Client: What surface does my nanobody cover? The target is a DNA topoisomerase type IA zinc finger domain-containing protein from Bacilli, possibly just one domain of it.

Target sequence: MIGTCPKCQHHIVDKGEFLGCDNYPECKFTLPKKWSGKTIPKKNIQELLEKGTTSEIKGFKSKKGKNFNAKLKIVENRVTFDFDK

Starting nanobody: EVQLVESGGGLVQAGDSLRLSCTASGRTIDDYDVAWFRQAPGKEREFVSVIYRDRGPDDYADSVRGRFSISADSAKNTVYLQMNSLKPEDTAVYYCAVVPKGVYVPPFFSEQYDHWGQGTQVTVSS

Consultant: It covers several strands and their adjoining loops. The binder's CDR3 runs from target Phe18 and Tyr24 to the strand spanning Arg78 to Phe81, while CDR2 meets target Trp35, Ser36 and Lys63. Numbering is sequential along each chain, with no antibody scheme. All structures and outcomes here are computed, not measured.

Client: Taking that nanobody as the parent sequence, how do you rate Arg55Ser?

Consultant: Very harmful, most likely. Arg55 in CDR2 lies against target Trp35, Ser36 and Phe81, and the mutant has no reliable predicted pose. Serine is probably too small and polar to cover those aromatic rings.

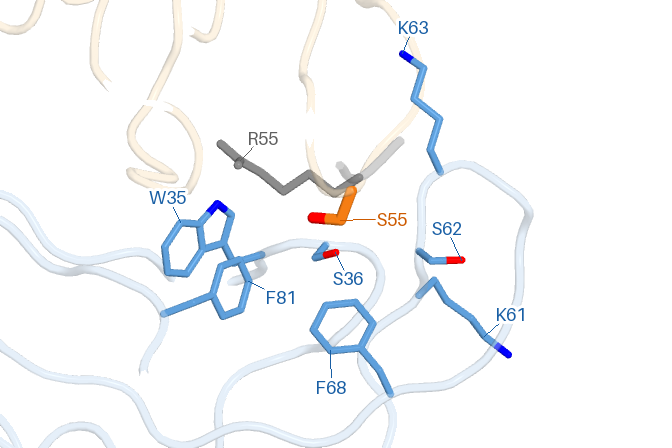
Arg55Ser overlaid on the parent's pose near target Trp35, Ser36 and Phe81, with the old side chain gray, the new one orange and target residues blue. Dashes in these pictures mark polar contacts in a single prediction; only those that persist from model to model count as bonds in the text.

Client: Does Gly56Pro/Pro100Asp favour binding or disfavour it?

Consultant: It strongly disfavours it in the prediction. Gly56 only grazes target Ser36 and Lys61 to Lys63, and Pro100 grazes target Arg78, yet the mutant cannot be placed with confidence. Adding or removing proline may reshape either loop.

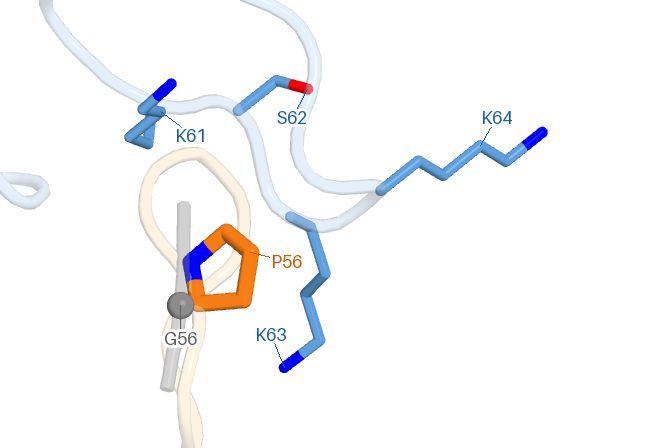
Gly56Pro overlaid on the parent's pose near target Lys61, Ser62 and Lys63.

Client: Should Arg55Pro/Gln112Asp be considered a gain-of-binding mutant?

Consultant: No, a large loss is predicted. No dependable pose emerges. The mutations replace both Arg55's cover over target Trp35 and Phe81 and a glutamine that hydrogen-bonds to target Lys28 and Arg78, so either could be responsible.

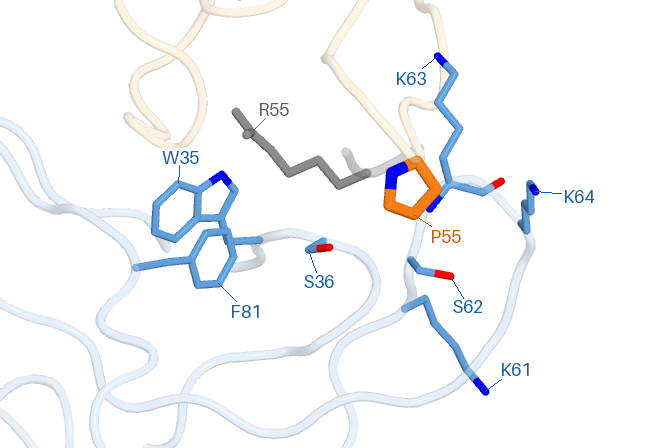
Arg55Pro overlaid on the parent's pose near target Trp35, Ser36 and Phe81.

Client: How do you rate Gly102Asn/Gln112Gly, both in CDR3?

Consultant: Beneficial, most likely, and this becomes the parent sequence. Asn102 keeps glycine's backbone hydrogen bond with target Phe81. Gly112 gives up glutamine's hydrogen bonds, while binder Arg55 gains contact with target Phe83 and binder Glu111 with target Tyr24. Perhaps the loop settles more comfortably, but this mutant alone cannot apportion the credit.

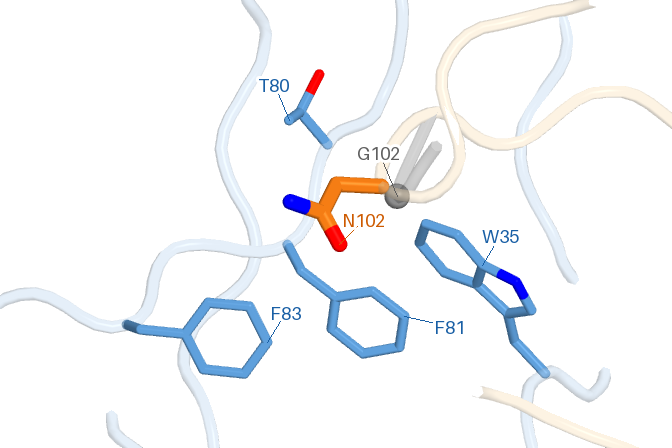
Gly102Asn beside target Thr80, Phe81 and Phe83.

Client: Does Phe109Tyr favour binding or disfavour it?

Consultant: Neither, the prediction suggests, so Phe109 stays. Both rings rest on target Tyr24 and Thr30. Tyrosine trades packing on target Lys28 for a hydrogen bond to its backbone, and binder Glu111 loses its packing on Tyr24. These changes may cancel.

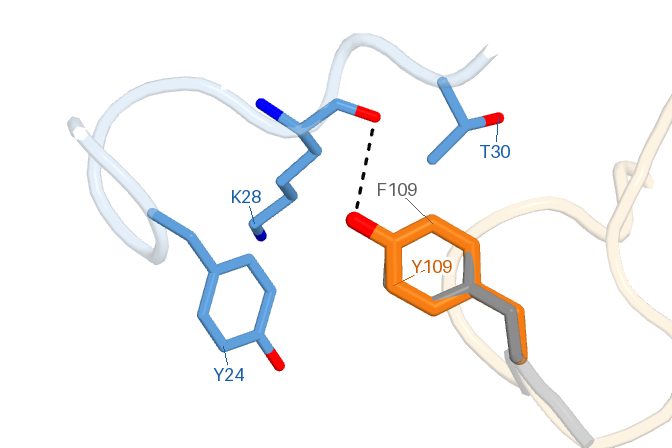
Phe109Tyr beside target Tyr24, Lys28 and Thr30.

Client: Should Gly56Trp count as a gain of binding?

Consultant: No, predicted binding is neutral, and Gly56 stays. Tryptophan reaches target Gly37 and Lys61, but neighbouring Arg55 loses target Phe68 and Phe83. There seems to be room for bulk, though at the expense of existing packing.

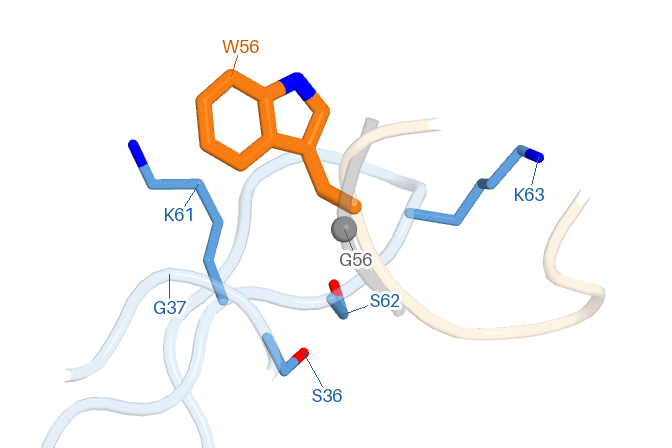
Gly56Trp beside target Ser36, Gly37 and Lys61.

Client: How do you rate Tyr104Phe/Pro106Gly?

Consultant: Harmful, most likely. Phe104 preserves tyrosine's packing on target Thr30, Leu31, Pro32, Trp35 and Val79, and its backbone bond to Val79. Gly106, however, largely vacates proline's place on target Phe18 and Thr30, and binder Glu111 loses its hydrogen bond to target Tyr24. I suspect the missing proline, though neither mutation is isolated.

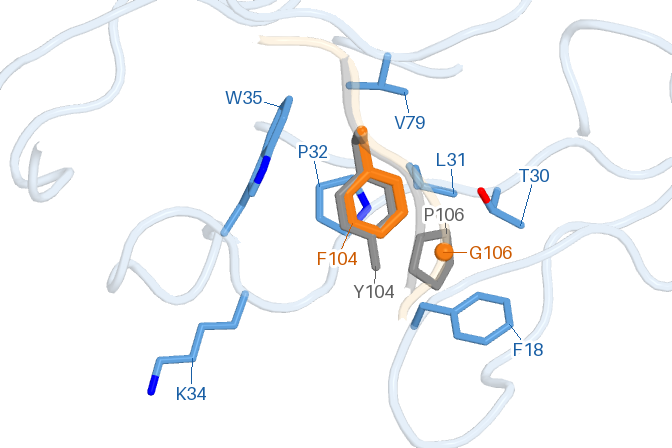
Tyr104Phe/Pro106Gly beside target Phe18, Thr30, Pro32, Trp35 and Val79.

Client: Does Gly56Tyr/Asn102Ile/Glu111Phe favour binding or disfavour it?

Consultant: It heavily disfavours it in the model, leaving no trustworthy pose. Phenylalanine cannot reproduce Glu111's salt bridge with target Lys28 or hydrogen bond to Tyr24, and branched Ile102 might disturb the backbone pairing with target Phe81. With three mutations, the cause stays open.

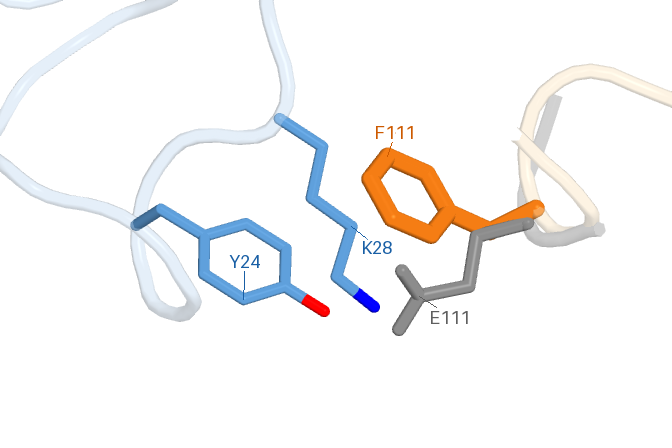
Glu111Phe overlaid on the parent's pose near target Tyr24 and Lys28.

Client: Is Glu111Gln a gain-of-binding mutation?

Consultant: No, it is predicted to be neutral, and Glu111 stays. Glutamine still leans on target Lys28 but loses the salt bridge and the hydrogen bond to target Tyr24. Those polar links appear dispensable, perhaps because water competes for them.

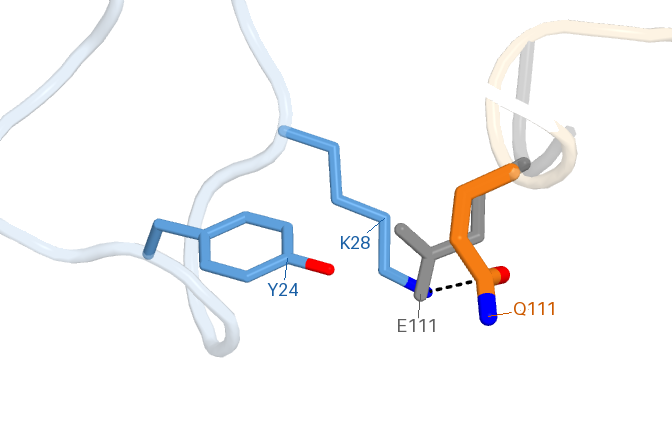
Glu111Gln beside target Tyr24 and Lys28.

Client: How do you rate Arg53Asn/Val103Ser/Gly112Ser?

Consultant: Very harmful, most likely. The mutant finds no convincing pose. Of the three original residues, only Val103 makes substantial contact, against target Arg78. Serine may weaken that packing and the local strand shape, but the other mutations could matter too.

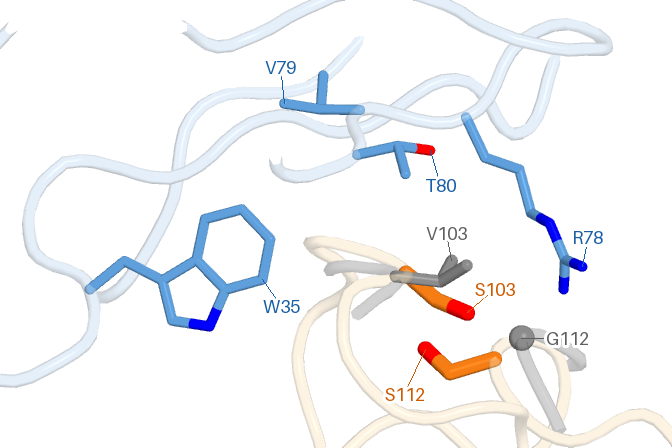
Val103Ser and Gly112Ser overlaid on the parent's pose near target Arg78, Val79 and Thr80.

Client: Does Phe109Arg favour binding or disfavour it?

Consultant: Neither, going by the prediction, so the parent sequence stands. Arginine keeps target Tyr24 and exchanges Lys28 and Thr30 for Phe18. It also approaches the like-charged target Lys15, and binder Glu111 loses its salt bridge. Its long, flat-ended side chain apparently substitutes adequately for a ring.

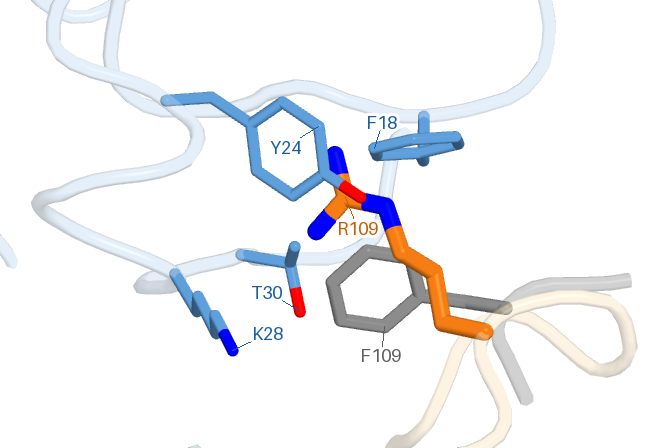
Phe109Arg beside target Phe18, Tyr24, Lys28 and Thr30.

Client: Should the reversion Asn102Gly be considered a gain of binding?

Consultant: No, expected binding is about the same, and Asn102 stays. Either residue makes the backbone hydrogen bond with target Phe81. That suggests the earlier improvement comes mainly from Gln112Gly.

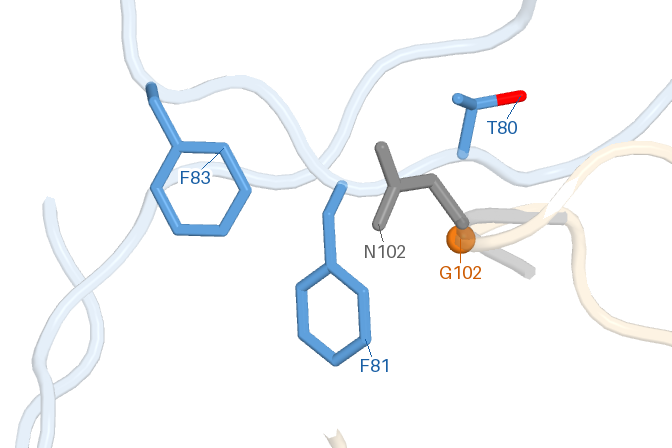
Asn102Gly beside target Thr80, Phe81 and Phe83.

Client: How do you rate Arg53Pro?

Consultant: Beneficial, most likely, and it joins the parent sequence. Both residues merely brush target Lys63, so contacts do not explain the gain. Proline might stiffen CDR2 in a useful shape.

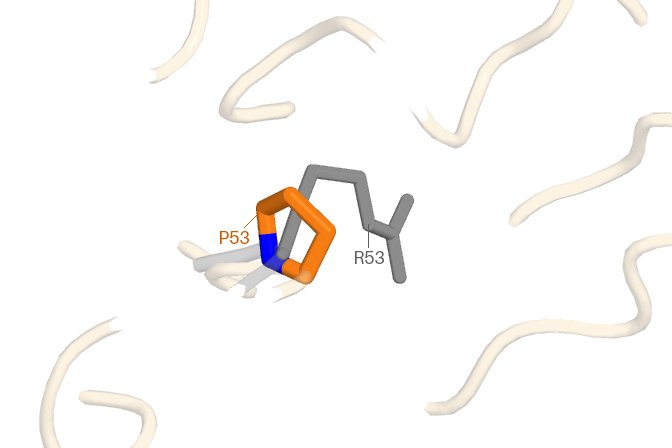
Arg53Pro, with no target residue close enough to be drawn.

Client: Does Gly56Ile/Val103Tyr favour binding or disfavour it?

Consultant: It disfavours it in the prediction. Tyr103 adds target Thr80 to valine's Arg78 contact. Ile56 moves onto target Trp35 and Phe81, while binder Arg55 loses Phe81 and binder Asp58 loses its salt bridge with target Lys63. That CDR2 rearrangement may cost more than the new packing returns.

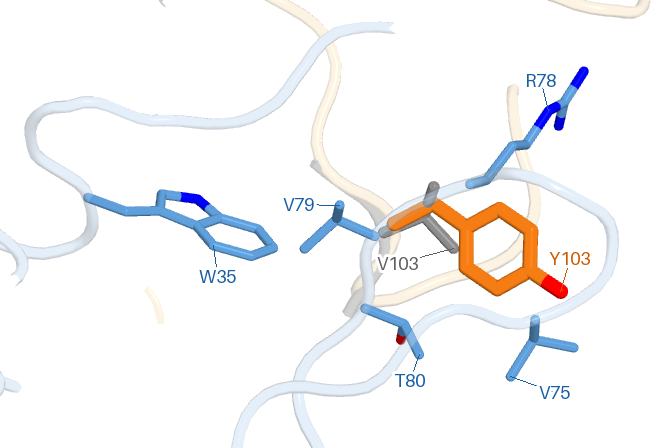
Val103Tyr beside target Arg78, Val79 and Thr80.

Client: Should Ser110Pro count as a gain of binding?

Consultant: No, it is computed to be neutral, and Ser110 stays. Neither residue touches the target consistently, and this part of CDR3 seems to accept proline.

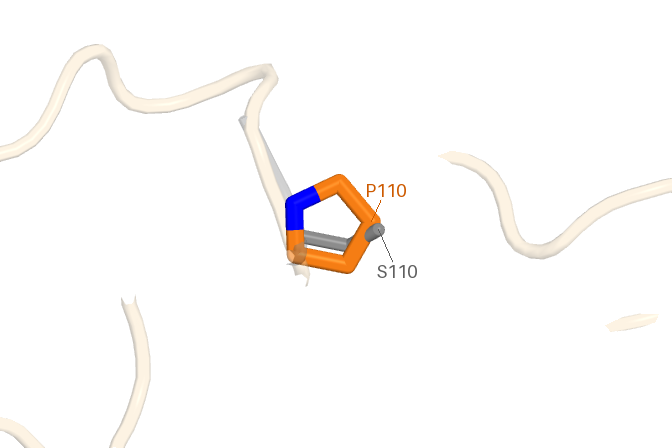
Ser110Pro, with no target residue close enough to be drawn.

Client: How do you rate Arg55Ile/Pro107Lys/Phe108Asp?

Consultant: Beneficial, most likely, and all three enter the parent sequence. Where arginine touches target Ser36 and Phe81, Ile55 sits against Trp35 and Phe81, a natural setting for a hydrophobic side chain. Binder Gly56 gains a backbone hydrogen bond to Ser36. Position 107 makes no lasting contact either way, and Asp108 gives up phenylalanine's packing on target Glu17 and Phe18.

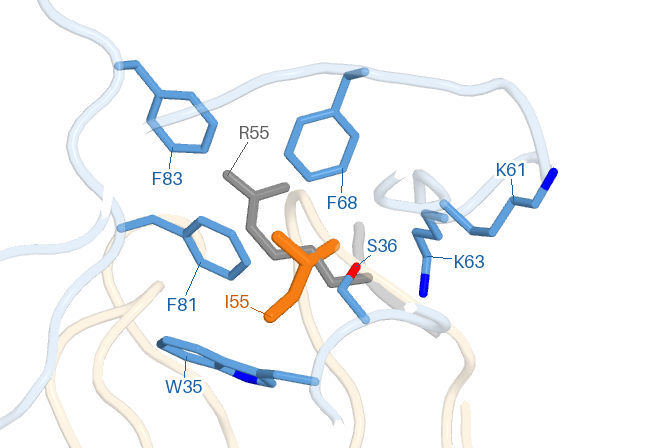
Arg55Ile beside target Trp35, Ser36 and Phe81.

Client: Does the reversion Ile55Arg favour binding or disfavour it?

Consultant: It is predicted to disfavour it. Arginine keeps target Phe81 and hydrogen-bonds to Ser36, but leaves Trp35, and binder Gly56 loses its own bond to Ser36. This isolates a contribution from Ile55, which presumably fits the aromatic pair better.

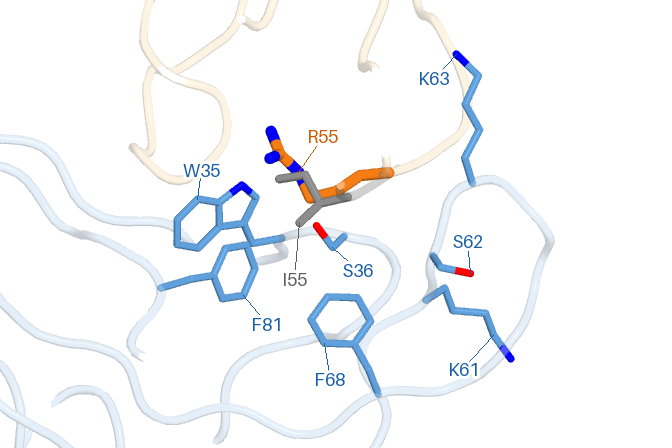
Ile55Arg beside target Trp35, Ser36 and Phe81.

Client: Should Tyr52Asp/Val103Leu be considered a gain-of-binding mutant?

Consultant: No, the model shows a large loss. Asp52 replaces a backbone hydrogen bond to target Lys63 with a salt bridge, and Leu103 touches target Thr80 as well as Arg78. But binder Asp54 loses its backbone pairing with Lys63, and Ile55 leaves the aromatic pair for target Lys63 and Lys64. The new contacts seem poor compensation for a displaced CDR2.

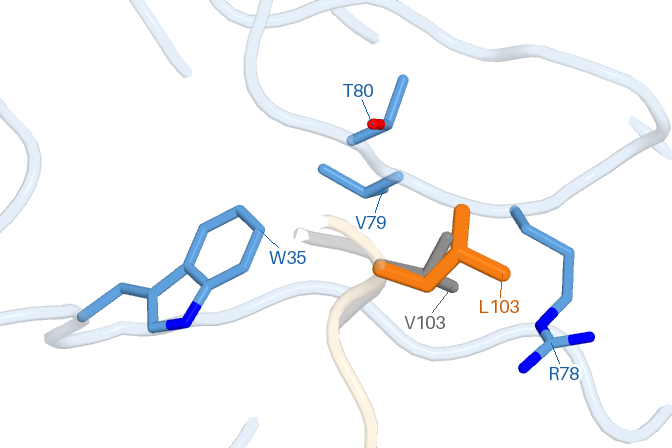
Val103Leu beside target Arg78, Val79 and Thr80.

Client: Rate Pro106Met for me.

Consultant: Very harmful, most likely. Methionine keeps target Phe18 but loses Thr30. Binder Phe109 also comes away from target Tyr24 and Thr30, and Glu111 loses its hydrogen bond to Tyr24. Proline's ring probably both fits this spot and braces the rest of CDR3, consistent with the Gly106 mutant.

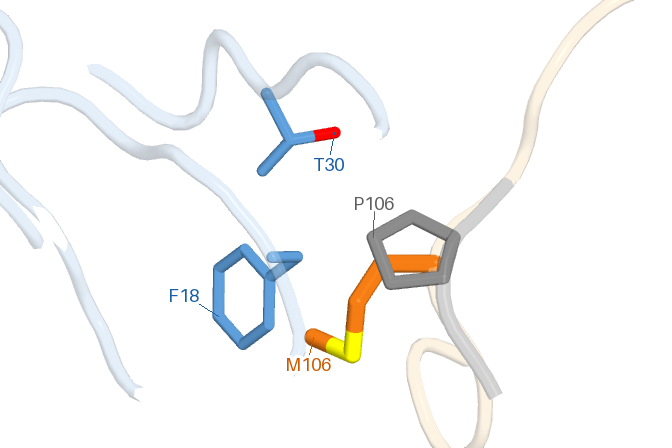
Pro106Met beside target Phe18 and Thr30.

Client: Which design comes out best overall?

Consultant: The one carrying Arg53Pro/Arg55Ile/Gly102Asn/Pro107Lys/Phe108Asp/Gln112Gly. It is predicted to bind far better than the starting nanobody, with a confidently modelled interface.

Final sequence: EVQLVESGGGLVQAGDSLRLSCTASGRTIDDYDVAWFRQAPGKEREFVSVIYPDIGPDDYADSVRGRFSISADSAKNTVYLQMNSLKPEDTAVYYCAVVPKNVYVPKDFSEGYDHWGQGTQVTVSS

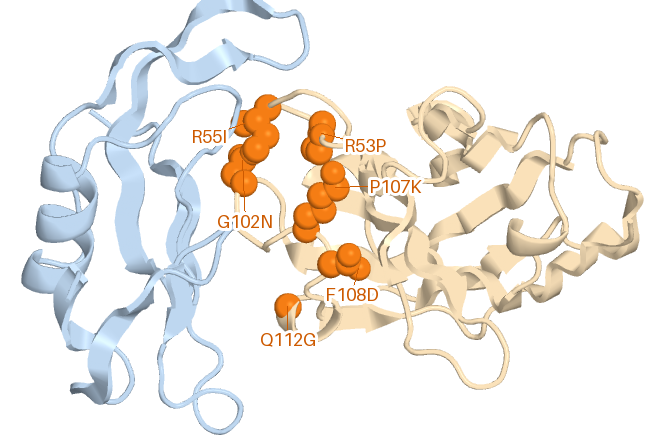
The whole final complex, with the target pale blue, the binder pale orange and side chains that differ from the start as orange spheres.

Client: What does this target want from a binder?

Consultant: The predictions favour hydrophobic packing held in place by backbone hydrogen bonds. In CDR2, that means isoleucine at 55 against target Trp35 and Phe81, proline at 53, and a loop shape that keeps binder Tyr52, Asp54 and Asp58 engaged with target Lys63.

In CDR3, they favour backbone pairing from 102 and 104 to target Phe81 and Val79, an aromatic ring at 104, proline at 106 against target Phe18 and Thr30, and probably glycine at 112. Binder Val103 and Asp114 meet target Arg78 through packing and a salt bridge, though neither is tested alone. Positions 109 to 111 tolerate some variety.

The predictions argue against serine at 55, replacing Pro106, and combinations that add contacts while pulling CDR2 off the target's aromatic pair or loosening its hold on Lys63.